Hemerythrin HHE cation binding region protein, from Neptuniibacter, is the target.

Target sequence: MKRVEALIPLSKDHHKALVTAKRIADLQAQAEQEIGEYWDAKREVIRDELLPHFSSEEHALGPLLTQDGDQYHQRLLDEHQMLLGLLAEKGSNNAFKFSELLKQHVRFEERELFPWLEANYSAEILERAMPEDYKA
Starting binder sequence: MSAAERRASKMRRLRSNSEEYENEVEDWERLGGIFASQIEKLAKEIAESGDGREIRRKRRAIREFAKMIAEGREAVGSTANKILAIAAEP

The predicted pose of the binder on its target:
């Protein structure tokens, strides 16, 4: 499986996101109290890690998601806002909803959004779109 | 809860975790394949490099990608272990 070089840093972030989602799901199998304690302790750190990722996607890739890409742009923005909304709230129910949505969101980006970008734009265009800090 | 209800619950959990296993295999192996391709590229670059700083940086990147691949295999294995445990219930 190949990924355009400019998008590799985002795929690394998606891997980390899947690790987080898996940790939450595994805690649910143990005890509801443990999920709540984990979430209440970690949701702000998770938010702080995801905000730069969401911002990069929205500002760097969003302008490329025009015309035929409009539905992907709407879904990207909608799911980012839903994920941030869940992170804003305490409680194990929000942790589980976040884990499930995060997995679905990473799947969307890796299986649909990124392949569409790679099919519709050259690697050079995608490289120029990505912020300099994602090129380091 | 009746024996029939316990069996129905067990079967629902088996189906649900089996669907999760299928999705996880696809999600984690897709990323794993991407990272394996990066390792391949970096290894070729190291073989052609005469710059020790670049070689050390790229070897660190290879180790990072290898760790991510291994983490994905562990995540898939965790769900497989859940399926096994459910199947073993009386």

Every structure and every ranking below was computed by a prediction model, and none was measured in the lab.

The first mutant, E26R + L31Y, altered two positions on the binder's first helix. It ranked lower than the starting design, which therefore remained the running best and the parent of the next mutant. Binder Glu26 had paired its negative charge with target Arg111, while binder Leu31 rested against target His15 and Glu110. The new Arg26 sat close to Arg111 with the same charge, and repulsion there may have hurt. Tyr31 reached more of the target, adding Ser11 and Leu18, but binder Trp28 lost its contacts with target His15, Leu18 and Val19. The two changes were not separated.

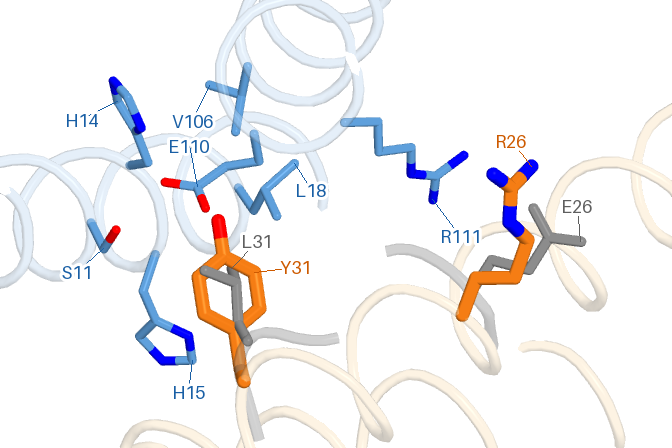
E26R and L31Y in the binder, near target residues His15, Leu18, Glu110 and Arg111; old side chains are gray, new ones orange and target residues blue. Throughout, dashed lines are the polar contacts of just the one model drawn; the text follows the consensus of the predictions, so the two can differ.

The next mutant was I34R + E64D + E71D + S78R, one change on the first helix and three on the second. By the model it was less likely to bind, and the running best stood. Binder Ile34 had been a nonpolar contact for target Met1 and Arg3; Arg34 instead brought a positive charge close to Arg3, a plausible cost. Asp64, shorter than the glutamate it replaced, no longer held the salt bridge to target Lys12. Asp71 touched target His15 without the earlier hydrogen bond. Arg78 did gain a salt bridge with target Asp26, but that did not rescue the set.

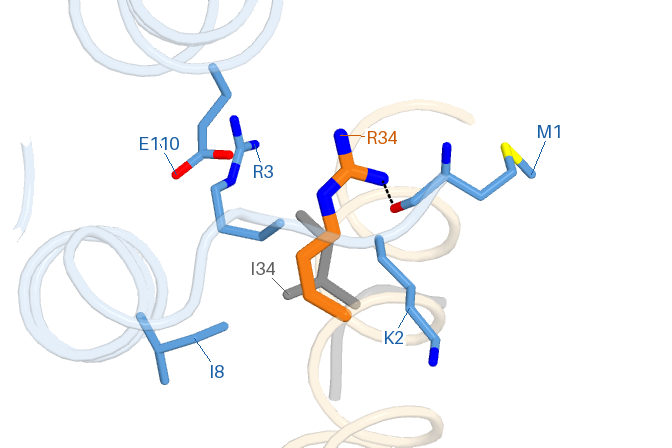
I34R in the binder, near target residues Met1, Lys2, Arg3, Ile8 and Glu110.

F35W + A75R followed, with one change on each helix. This mutant ranked far lower than the running best, so neither change was kept. Binder Phe35 had lain against target Ser11, Lys12 and His15, and binder Ala75 against target Lys22, with a hydrogen bond from its backbone as well. The model could not place the mutant reliably, so there are no new contacts to read. One possible reason is that Arg75 would have put a positive charge beside Lys22.

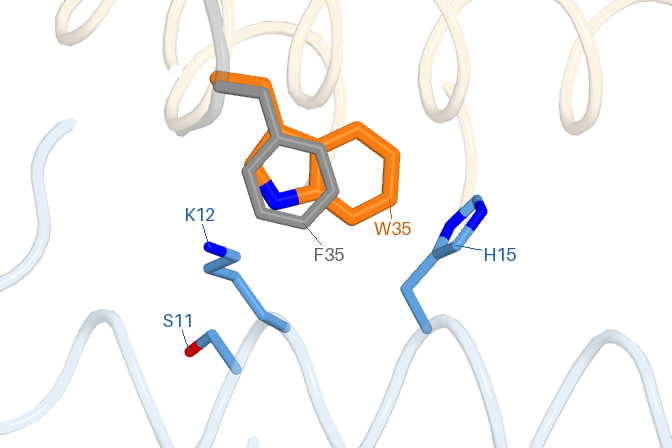
F35W, laid onto the earlier design's pose, near target residues Ser11, Lys12 and His15.

The mutant D27E + I34M made two conservative-looking swaps on the first helix. Predicted binding was greatly reduced, and the running best did not change. Binder Asp27 had formed salt bridges with target Arg107 and Arg111, and Ile34 had covered target Met1 and Arg3. Glutamate keeps the negative charge but is longer, which may not suit this spot. With no trustworthy placement of the mutant, that stays a guess.

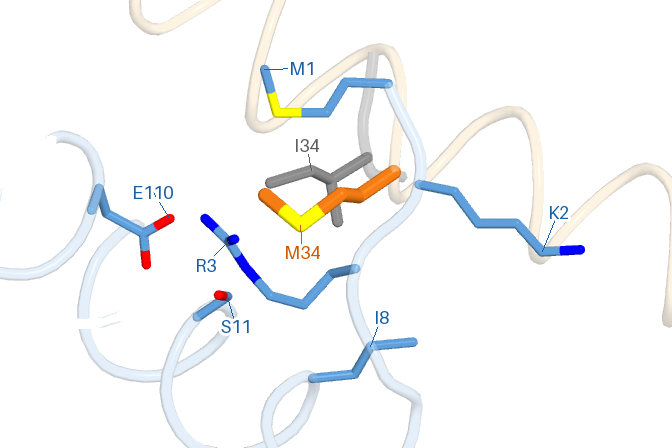
I34M in the binder, near target residues Met1, Lys2, Arg3, Ile8, Ser11 and Glu110.

D27E came next with a different partner, M68I on the second helix. The mutant again ranked far below the running best and was set aside. Binder Met68 had been in contact with target Lys12 and His15, so the pair altered both a charged contact and a largely nonpolar one. The model gave no dependable interface for the mutant, and the contacts cannot say which change mattered more.

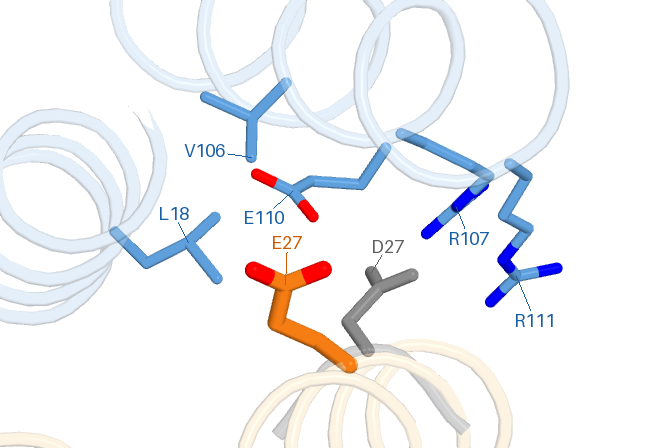
D27E, laid onto the earlier design's pose, near target residues Leu18, Arg107, Glu110 and Arg111.

D27E + L31V put both changes on the first helix. By the model this mutant was much less likely to bind, and the running best was retained. Binder Leu31 had touched target His15 and Glu110, and valine is a smaller nonpolar side chain that may cover less of them. The position of the mutant was too uncertain to check. D27E had now appeared with three different partners, each time with a large drop, which makes it a suspect without proving it guilty.

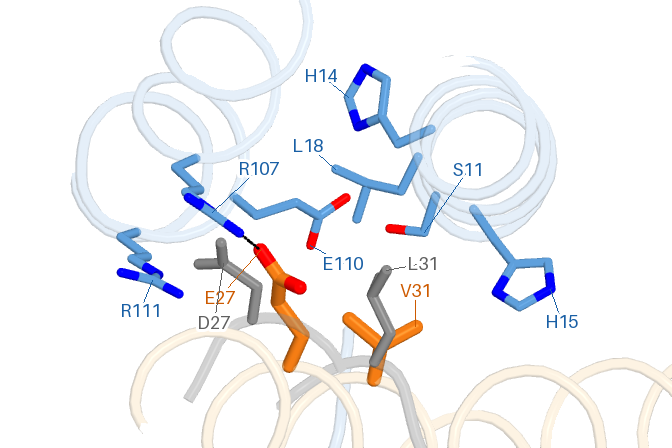
D27E and L31V in the binder, near target residues His15, Leu18, Arg107, Glu110 and Arg111.

E26M + S37T also stayed on the first helix. It ranked lower than the running best, though not drastically, and was not carried forward. Met26 still lay against target Arg111 but could no longer form the salt bridge that Glu26 had made; that lost charge pairing may have contributed. Thr37 kept the hydrogen bond that Ser37 had made to the backbone of target Met1. Elsewhere, binder Arg30 lost its contact with target Glu110.

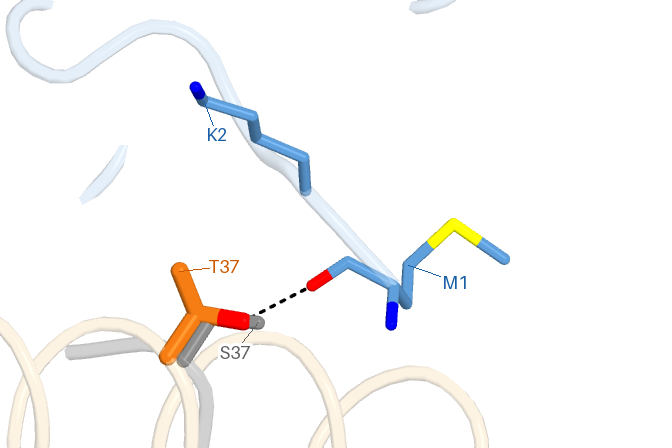
S37T in the binder, near target residues Met1 and Lys2.

The mutant F35I + E71R changed one residue on each helix. Its predicted binding was sharply reduced, leaving the running best in place. Phe35 had been the aromatic contact for target Ser11, Lys12 and His15, and binder Glu71 had hydrogen-bonded to His15. Isoleucine is nonpolar but lacks the aromatic ring, which may be what this patch misses. No reliable arrangement was predicted, and E71R, which reversed a charge, could equally be to blame.

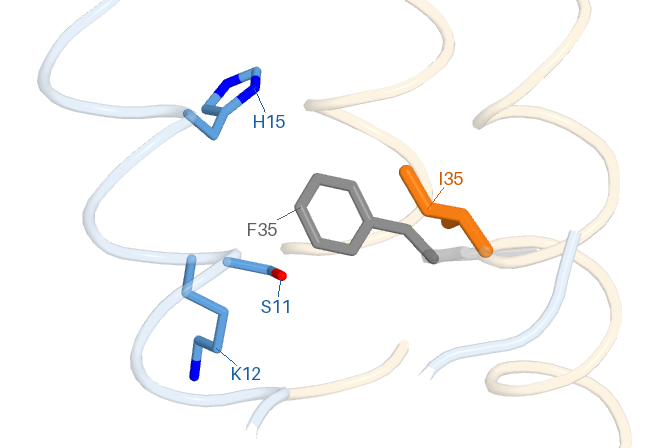
F35I, laid onto the earlier design's pose, near target residues Ser11, Lys12 and His15.

E24K + K41Q altered two charged residues of the first helix. This mutant ranked far lower, and the running best kept both original residues. Binder Glu24 had paired with target Lys22, and binder Lys41 with target Glu5. Lys24 would face Lys22 with a like charge, while Gln41 has no charge to offer Glu5, so both changes plausibly cost attraction. The model did not settle on a pose that would test this.

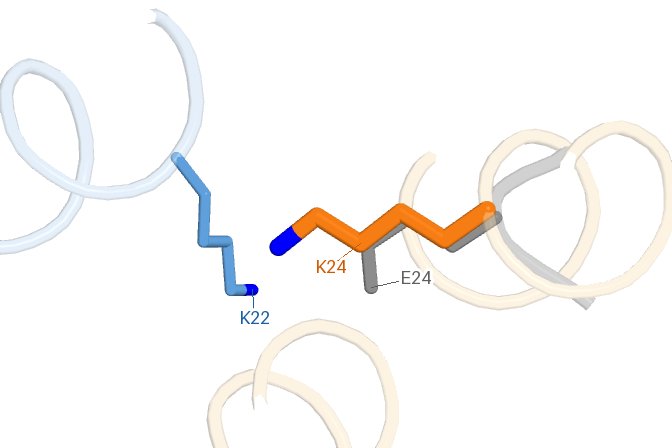
E24K, laid onto the earlier design's pose, near target residue Lys22.

N23E + A75S was the next mutant, with one change per helix. It, too, ranked far below the running best and went no further. That is instructive, because Glu23 kept the contact of Asn23 with target Arg107 and added a salt bridge to it. Ser75 kept the backbone hydrogen bond to target Lys22 but lost the side-chain packing there. Binder Arg30 also gave up its contacts with target Glu110 and Arg111. These losses do not clearly account for so large a drop.

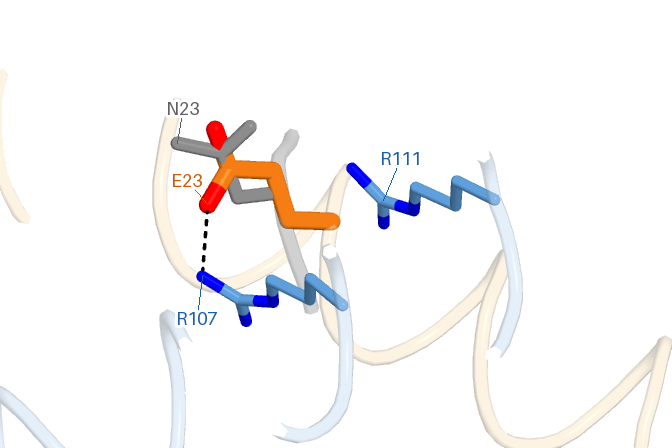
N23E in the binder, near target residues Arg107 and Arg111.

Four changes went into E24Q + F35I + E71N + G72E. By the model, the mutant was far less likely to bind than the running best, which held its place. Gln24 and Asn71 removed negative charges that had faced target Lys22 and His15, Ile35 replaced the aromatic ring, and Glu72 added a charge where Gly72 had made little contact with His15. Lost charge attraction may have played a part, but with four changes and no dependable placement, the cause cannot be assigned.

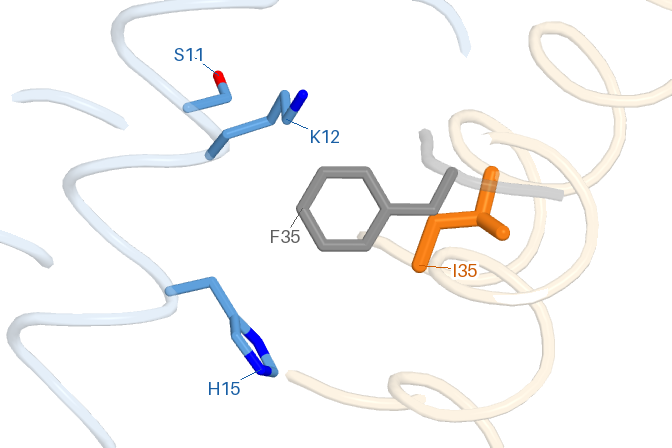
F35I, laid onto the earlier design's pose, near target residues Ser11, Lys12 and His15.

F35V + Q38F changed neighboring parts of the first helix. The mutant ranked far lower, and the running best was unaltered. Valine at 35 is smaller than phenylalanine and not aromatic, so it may have left target Ser11, Lys12 and His15 poorly covered. Binder Gln38 had hydrogen-bonded to target Glu5 and rested on target Ile8; phenylalanine could not replace that hydrogen bond. The new contacts could not be read with confidence.

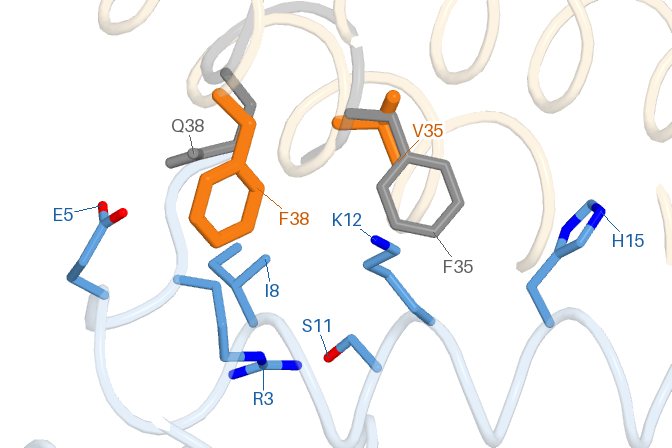
F35V and Q38F, laid onto the earlier design's pose, near target residues Glu5, Ile8, Ser11, Lys12 and His15.

E26L + I34V placed two nonpolar side chains on the first helix. Predicted binding was reduced, and the starting design continued as the running best. Leu26 still touched target Arg111 but without a salt bridge. Val34, slightly smaller than isoleucine, kept the contacts with target Met1 and Arg3, and binder Leu31 gained one with target Ser11. The lost charge pair is a possible reason, though the pairing of changes leaves it open.

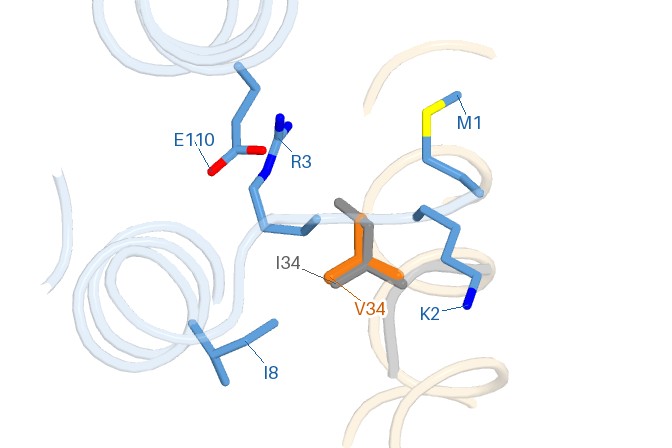
I34V in the binder, near target residues Met1, Lys2, Arg3, Ile8 and Glu110.

The mutant R30N + K82Q replaced one positively charged residue on each helix. It ranked far higher than its parent and became the running best, so both changes were carried forward. Binder Arg30 had touched target Met1, Glu110 and Arg111 and had sat close to the like-charged Arg3; Asn30 touched only Met1. Binder Lys82 had paired with target Asp26 but lay near target Lys22, whereas Gln82 kept a hydrogen bond to Asp26. Relief of repulsion between positive charges is the likeliest reading, since the mutant improved despite losing several contacts, including hydrogen bonds from binder Ser37 and Gln38. How the gain divided between the two changes is unknown.

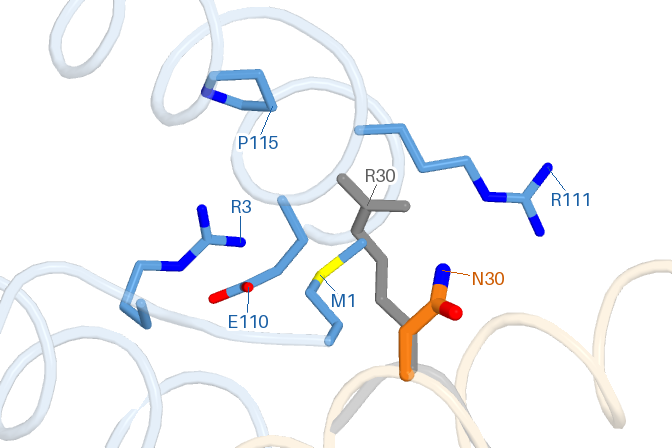
R30N in the binder, near target residues Met1, Arg3, Glu110 and Arg111.

L31I + S78V was built on that new running best. The mutant ranked far lower, so Leu31 and Ser78 were kept. Ile31 held the contacts with target His15 and Glu110 and added His14. Val78 touched target Lys22 but, being nonpolar, gave up the hydrogen bond Ser78 had made to target Asp26. Binder Gln82 also lost its hydrogen bond to Asp26, and binder Glu64 its salt bridge with target Lys12. Those polar losses may explain part of the drop.

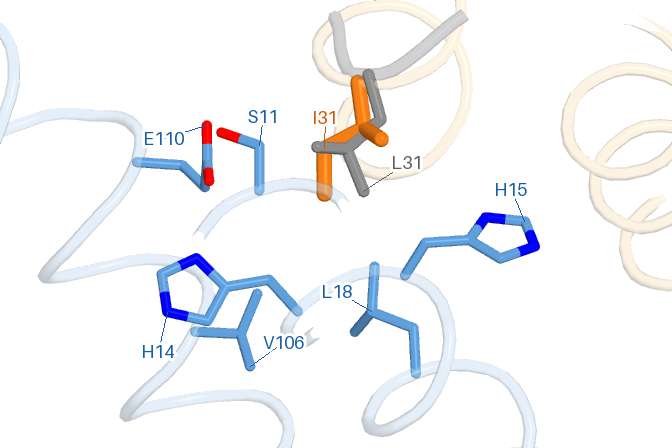
L31I in the binder, near target residues Ser11, His14, His15, Leu18 and Glu110.

E26L + S37D + A75I + G77A put two changes on each helix. This mutant ranked higher than the running best and replaced it, carrying all four changes forward. Ile75, larger than alanine and nonpolar, reached target Val19 as well as Lys22, which may have helped. Asp37 lay against target Lys2, and Ala77 made no steady contact. Leu26 again gave up the salt bridge to Arg111, and Trp28 lost its contacts with target His15, Leu18 and Val19, so neither loss ruled out a better ranking. The four contributions were not separated.

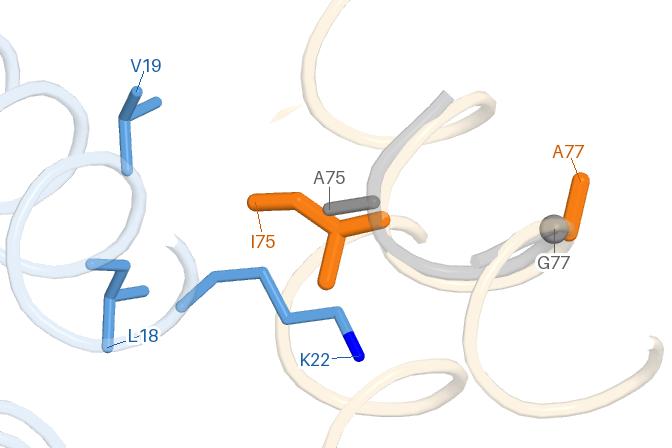
A75I and G77A in the binder, near target residues Leu18, Val19 and Lys22.

The overall best is this mutant, which combines R30N, K82Q, E26L, S37D, A75I and G77A and ranked far higher than the starting design.

Final binder sequence: MSAAERRASKMRRLRSNSEEYENEVLDWENLGGIFADQIEKLAKEIAESGDGREIRRKRRAIREFAKMIAEGREIVASTANQILAIAAEP

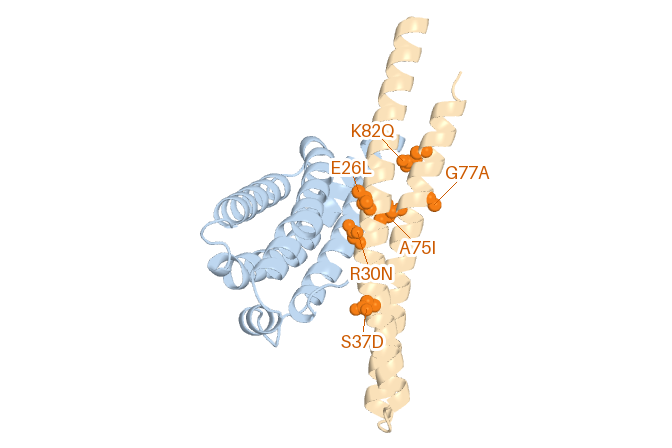
The whole final complex, with the target pale blue, the binder pale orange and the side chains that differ from the start shown as orange spheres.

What does this target want from a binder? The predictions favor two helices that meet its many lysines and arginines with negative or neutral side chains. Asp27 sits at the center of this, facing target Arg107 and Arg111; the longer glutamate appeared only in mutants that ranked far lower, though never alone. Glu20 and Glu64 supply further negative charge, toward target Lys103 and Arg107 and toward Lys12. Lys41 is a sensible exception, because it faces target Glu5.

Between the charges, the predictions favor nonpolar side chains. Phe35 covers target Ser11, Lys12 and His15, and no mutant with tryptophan, isoleucine or valine there ranked higher, although each carried other changes. Leu31 and Ile34 likewise had no successful replacement, and Met68 is best left alone on present evidence. Position 75 seems to accept a larger nonpolar residue, as isoleucine was part of a better mutant, while arginine and serine were not.

The clearest thing to avoid is extra positive charge. Every mutant that introduced an arginine or lysine ranked lower, and the largest gain came when two positive residues became asparagine at 30 and glutamine at 82. Yet counting charge pairs is not enough: N23E gained one in a mutant that ranked far lower, and E26L lost one in mutants that went both ways. The predictions favor judging the whole interface, and testing changes singly where the credit is still shared.